The target is a STAS/SEC14 domain-containing protein from a Caldilineaceae bacterium, and the sequence used may be one domain of it: MTVIEVSAQIAVPDLLAAMEKLPTNELDELLQEARALQIRRKEEAELLSLIHWQLPPIQATRLKNLSQKQEEERITEEERRELLELTDMVEQADVERAEALWTLAQQRQLPLRDLLRQLNLERHLG

The site is largely helical, with adjoining loops, and mixes hydrophobic and charged side chains. The binder is a 113-residue nanobody, numbered sequentially along its chain rather than by an antibody scheme. Starting sequence: DVQLVESGGGLVQPGGSLRLSCAASESFFSFSLLAWYRQGPGEQRELVAVILGETITDYADSVKGRFTISRDNAKNMVYLLMSNLRPEDTAVYYCNRLGGSPWGQGTQVTVSS

Predicted complex (target, then binder):
Amino acid sequence: MTVIEVSAQIAVPDLLAAMEKLPTNELDELLQEARALQIRRKEEAELLSLIHWQLPPIQATRLKNLSQKQEEERITEEERRELLELTDMVEQADVERAEALWTLAQQRQLPLRDLLRQLNLERHLG
Amino acid sequence: DVQLVESGGGLVQPGGSLRLSCAASESFFSFSLLAWYRQGPGEQRELVAVILGETITDYADSVKGRFTISRDNAKNMVYLLMSNLRPEDTAVYYCNRLGGSPWGQGTQVTVSS
């Protein structure tokens, strides 16, 4: 498709109305491109913040304690609900970290493993 | 801390195949950010494969096309399928979460000529 660039002012409501007229597959594609643009506009420092985020220490300790109670079959129903909430937080953070790592690798034009080396995420523990 | 347990190593002839497994001591452990490493005799530990989420993978050049990292969500396991093994693949193999679980004991892979 040939594209000619013009300068125009479009109000957000008008853009949304136009988007409602798109076939479902084209709307899905547009939303993916808009998400990619949003991610590309994030500053590198913001991506690094997502990559290095960790559960706060108090919550991390609580997660460990609740996991032990579940393994010992002495967790209460309220504690099980709390455990689920904490694991959901960790899983969501891992998704965001994975997306940020992929985005940063693309921005730096590096294979993922080279980025991991660059960020010292291959370091040994202990 | 979560303990990771590697298994599936062994003695194999050149050209052979093995599948390594990575399991966690805690059932809540997320494998969304996992890598396999190896350490040969007298060598530094090197990253050989990484998986982010279920589909984003990358490999060291020395194993690309021969090794495949994968995840089994039903079993909450991560695997390393190694094909067309060579003597230089002899090493202790470790899995670890990116950003830092303690290292496990590893699993020995020996490719004998």

All structures and binding effects described here are computed, not measured. Each mutant is made from, and compared with, the best design so far, called the incumbent.

Changing L to F at position 52 together with L to Y at position 98 is predicted to weaken binding. In the starting design, L52 of CDR2 rests against target A98, L101 and L112, while L98 of CDR3 meets target L116. The mutant has no reliable placement. Larger rings may crowd these hydrophobic contacts, but their effects cannot be separated.

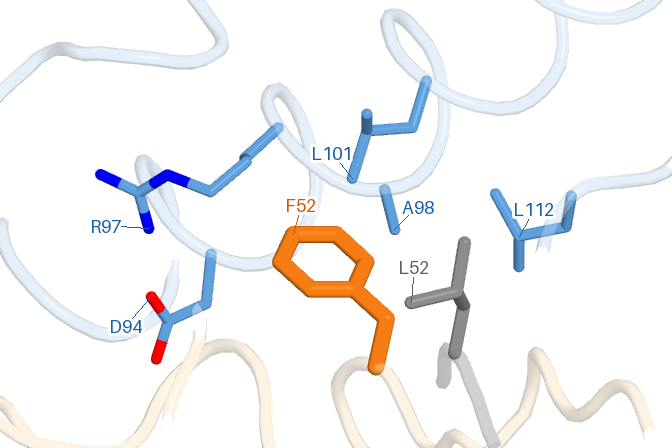
L to F at position 52 near target A98, L101 and L112, with the old side chain gray, the new one orange and target residues blue. In every panel, a dashed line is a polar contact in that particular model; a bond that most other predictions lack is treated as absent in the text.

G to Y at position 100, in CDR3, is expected to help. The glycine only grazes target L125, whereas the tyrosine hydrogen-bonds to the backbone of target I51 and lies against target Q54 and R97. The pose shifts, bringing binder F29 and S30 onto target E91. A large ring with a polar tip probably supplies an anchor that glycine cannot. This mutant becomes the incumbent.

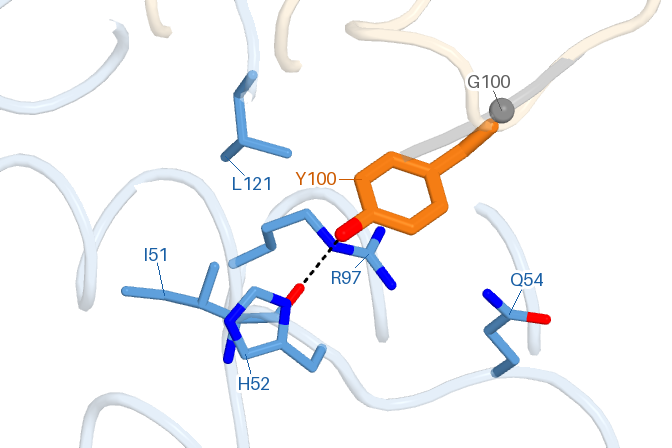
G to Y at position 100 near target I51, Q54 and R97, with the old binder laid onto the new pose.

L to K at position 33 with D to T at position 58 is computed to be strongly unfavorable. L33 in CDR1 contacts target D94, R97 and A98. D58 in CDR2 forms a salt bridge with target R113 and hydrogen-bonds to the backbone of target L112 and R113. No dependable pose emerges, perhaps because threonine cannot keep the bridge or because lysine brings a like charge near the target's R97.

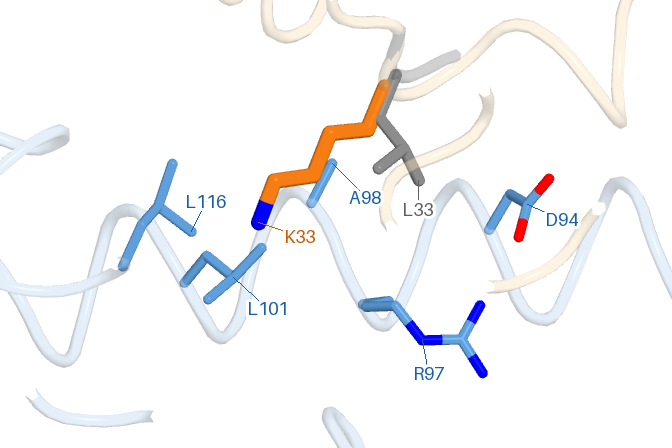
L to K at position 33 near target D94, R97 and A98, with the mutant laid onto the earlier design's pose.

Pairing L to F at position 52 with D to W at position 58 is predicted to diminish binding sharply. The complex is too uncertain to assign new contacts. Tryptophan lacks the charge that pairs with target R113, and both rings add bulk beside target L112, so either could be responsible.

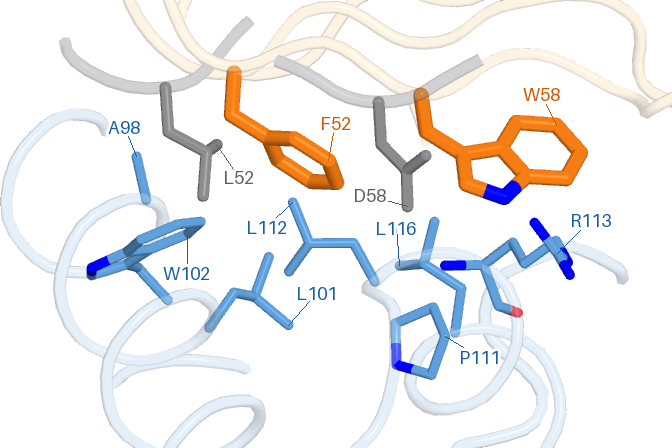
L to F at position 52 and D to W at position 58 near target L101, L112 and R113.

Two CDR1 mutations, S to N at position 32 and L to F at position 33, are together expected to hurt. The incumbent's S32 sits against target D94 and V95, and L33 adjoins it on the same helix. Enlarging both may overfill this patch, although no trustworthy pose is available to show it.

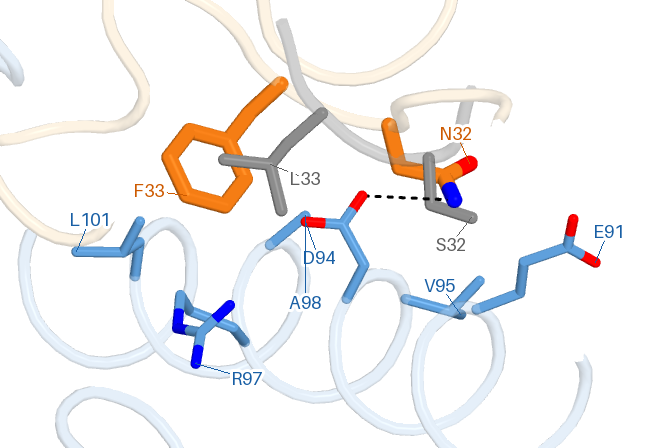
S to N at position 32 and L to F at position 33 near target D94, V95 and A98.

For F to D at position 28 with R to Y at position 97, binding is predicted to weaken greatly. F28 in CDR1 covers target L84 and T87, and the binder's R97 in CDR3 forms a salt bridge with target D94. The mutant, whose placement is unresolved, gives up both a hydrophobic ring and a complementary charge.

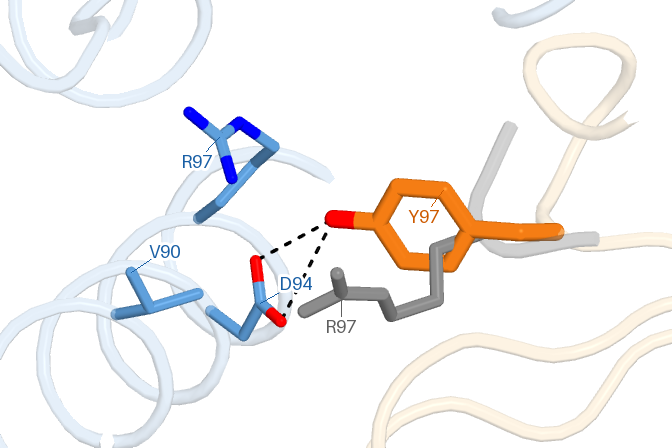
R to Y at binder position 97 near target V90, D94 and R97.

D to F at position 58 combined with R to N at position 97 is computed to be highly unfavorable. The neutral replacements cannot form the salt bridges to target R113 and D94. Losing both plausibly explains why no convincing complex is found.

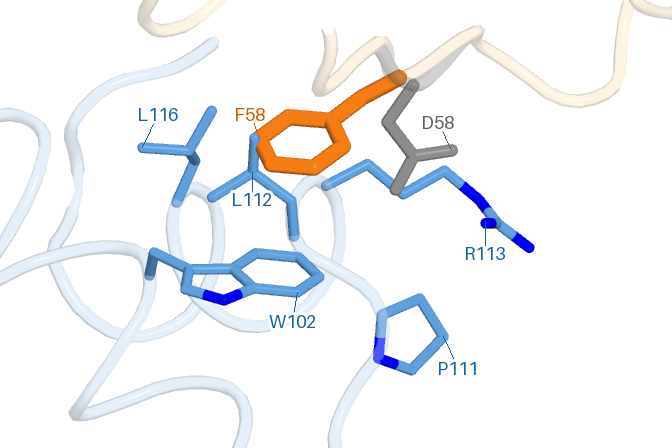
D to F at position 58 near target L112 and R113, with the mutant laid onto the earlier design's pose.

S to N at position 30 with G to M at position 99 is expected to hurt considerably. S30 in CDR1 bonds to target E91 through its backbone, which asparagine could also do, and G99 in CDR3 has no consistent target contact. The pose becomes uncertain, and the old contacts do not explain why.

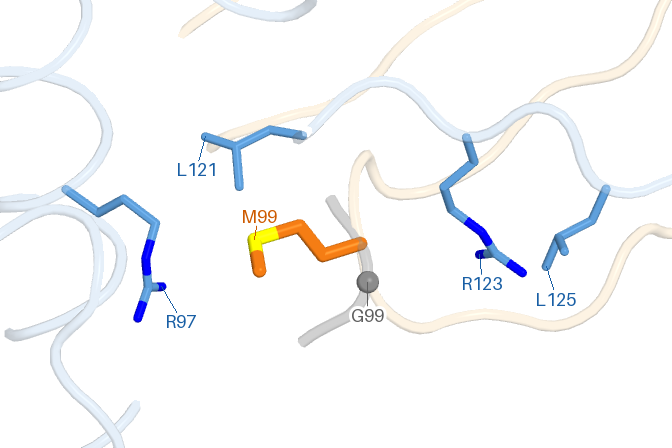
G to M at position 99 near target R97, L121, R123 and L125.

Together, L to F at position 33 and I to R at position 56 are predicted to boost binding substantially. F33 keeps the leucine's contacts with target D94, R97 and A98. In CDR2, R56 lies against target W102 as the isoleucine does, and adds a salt bridge to target E99. Binder Y37 and L98 also pick up target H124. The new charge pair is an attractive explanation, though this mutant does not isolate it. Both mutations enter the incumbent.

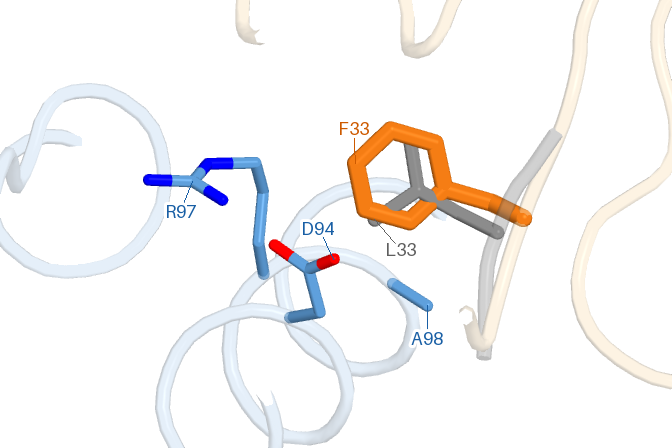
L to F at position 33 near target D94, R97 and A98.

F to V at position 33 with Y to Q at position 59 is predicted to strengthen binding. Valine touches the same three target residues as phenylalanine, and CDR2 position 59 only brushes target R113 before and after. Elsewhere, binder E26 gains hydrogen bonds to target S67 and Q70, and Y37 gains one to target H124, while Q44 loses one to target R123. The smaller valine may let the surfaces settle differently, but the local contacts offer no clear cause. This is the new incumbent.

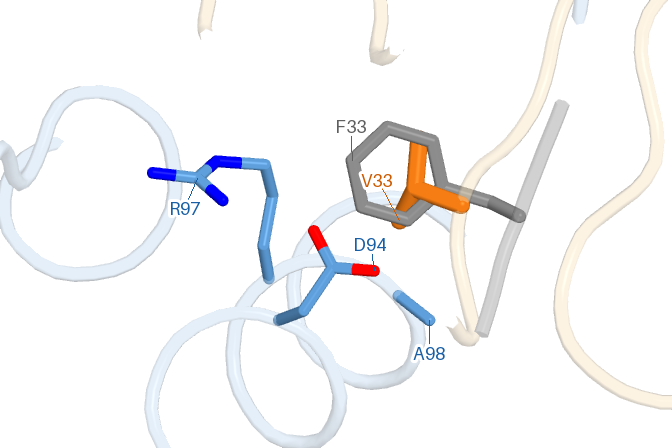
F to V at position 33 near target D94, R97 and A98.

Changing F to Y at position 29 and Y to S at position 100 is computed to be very unfavorable. In CDR1, residue 29 leaves target V90 and E91 for T87 and a hydrogen bond to S67. The incumbent's Y100 engages target I51, H52, Q54, R97 and L121, whereas serine makes only a hydrogen bond to that arginine. Losing the broad tyrosine contact probably contributes, as may the displacement of residue 29.

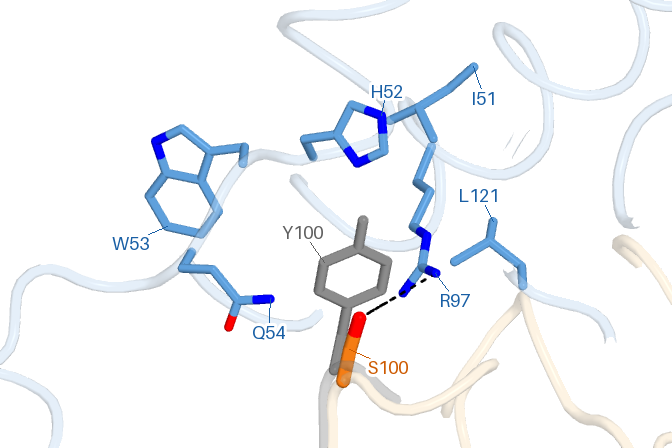
Y to S at position 100 near target I51, H52, Q54, R97 and L121.

F to L at position 29 with F to T at position 31 is predicted to diminish binding markedly. L29 holds no stable contact, while T31 trades a faint touch on target D94 for contact with V95. Neighboring F28 loses target L83 and L84, suggesting that one or both rings help position CDR1.

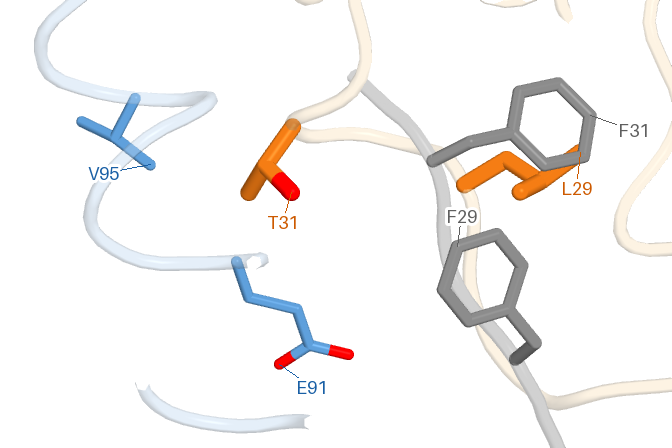
F to L at position 29 and F to T at position 31 near target E91 and V95, with the old binder laid onto the new pose.

On its own, F to I at position 29 is expected to hurt. Isoleucine keeps target E91 but exchanges V90 for T87, and framework residues Y37 and R45 lose their hydrogen bonds to target H124. Hydrophobicity alone appears insufficient here, and the shape of phenylalanine may matter to the wider fit.

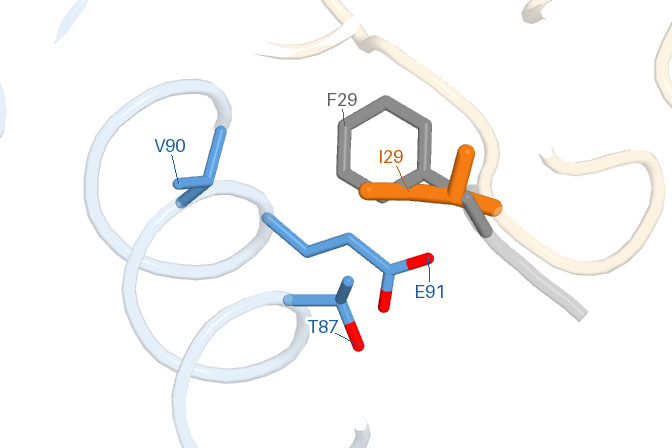
F to I at position 29 near target T87, V90 and E91.

The single mutation R to F at position 56 is predicted to weaken binding severely. The ring retains target W102 and reaches L112, but the salt bridge to E99 disappears, as do distant hydrogen bonds to target S67 and H124. Extra hydrophobic contact seems a poor substitute for the charge pair, which supports a role for arginine in the earlier gain.

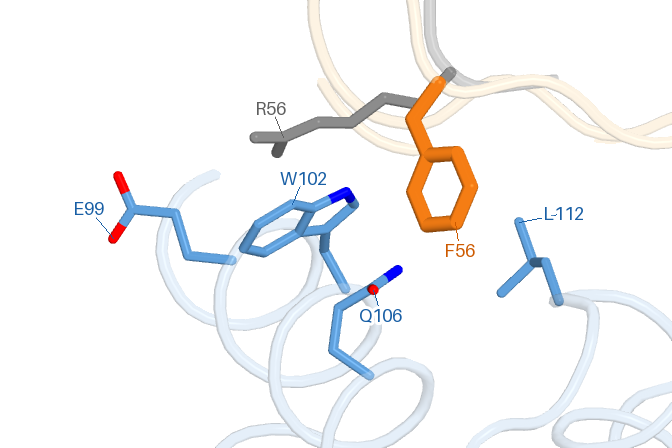
R to F at position 56 near target E99, W102 and L112.

L to Y at position 98 with G to T at position 99 is expected to hurt greatly. Y98 keeps target L116 and adds I51 and L119, but loses the backbone hydrogen bond to H124. T99 makes only glancing contacts. The pose shifts and binder F28 leaves target L83 and L84, so added CDR3 bulk may cost contacts elsewhere.

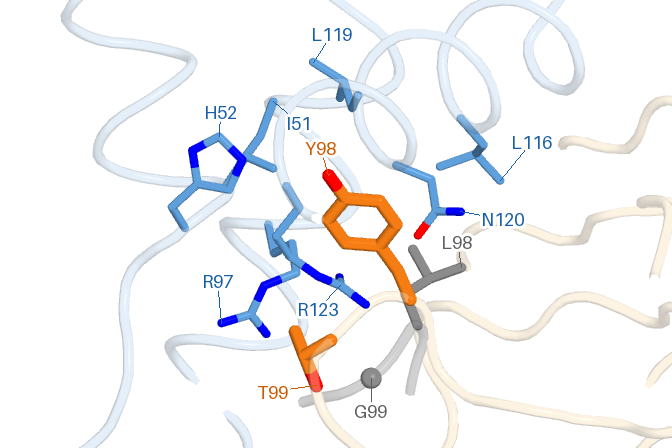
L to Y at position 98 and G to T at position 99 near target I51, L116 and L119.

S to D at position 32 with R to L at position 97 is computed to be strongly unfavorable, and the binder cannot be placed with confidence. Aspartate would put a negative charge beside target D94 just as leucine removes its salt-bridge partner. Relieving the like-charge proximity of binder R97 and target R97 apparently does not compensate.

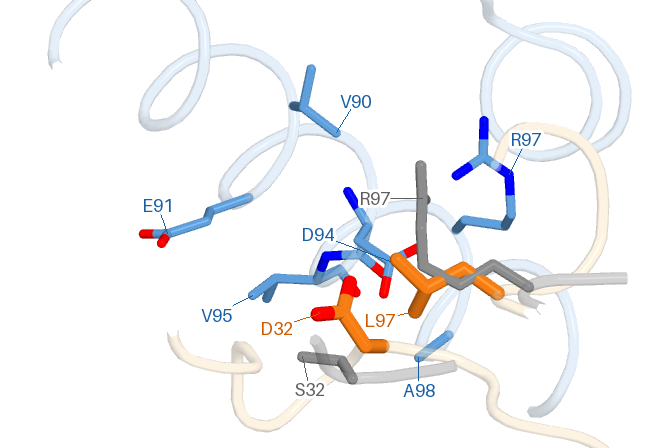
S to D at position 32 and R to L at position 97 near target D94, V95 and R97, with the mutant laid onto the earlier design's pose.

The best design overall carries V33, R56, Q59 and Y100. It is predicted to bind far more strongly than the start, with a confidently modelled interface. Its sequence: DVQLVESGGGLVQPGGSLRLSCAASESFFSFSVLAWYRQGPGEQRELVAVILGETRTDQADSVKGRFTISRDNAKNMVYLLMSNLRPEDTAVYYCNRLGYSPWGQGTQVTVSS

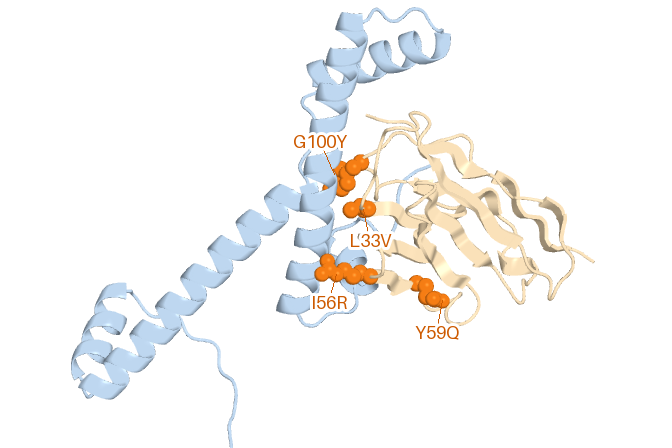
The whole final complex, with the target pale blue, the binder pale orange and side chains that differ from the start as orange spheres.

For this target, the predictions favor complementary charges around a hydrophobic center. Binder R56 pairs with target E99, D58 with target R113, and R97 with target D94. Between them, aliphatic V33, V50, L52 and L98 cover target A98, L101, L112 and L116, although position 33 also accommodates phenylalanine. The predictions also favor tyrosine at 100 to reach target I51 through Q54, and phenylalanines at 28 and 29 along the helix from target L83 to E91. Framework Y37 and residues 44 to 47 hold the target's C-terminal loop.

Single mutations support Y100, R56 and F29 most directly, while the other preferences rest on paired changes or modelled contacts. On that evidence, the predictions argue against neutralizing the salt bridges, shrinking Y100, replacing F29, putting rings at 52 or 98, enlarging G99, or placing an acidic residue beside target D94.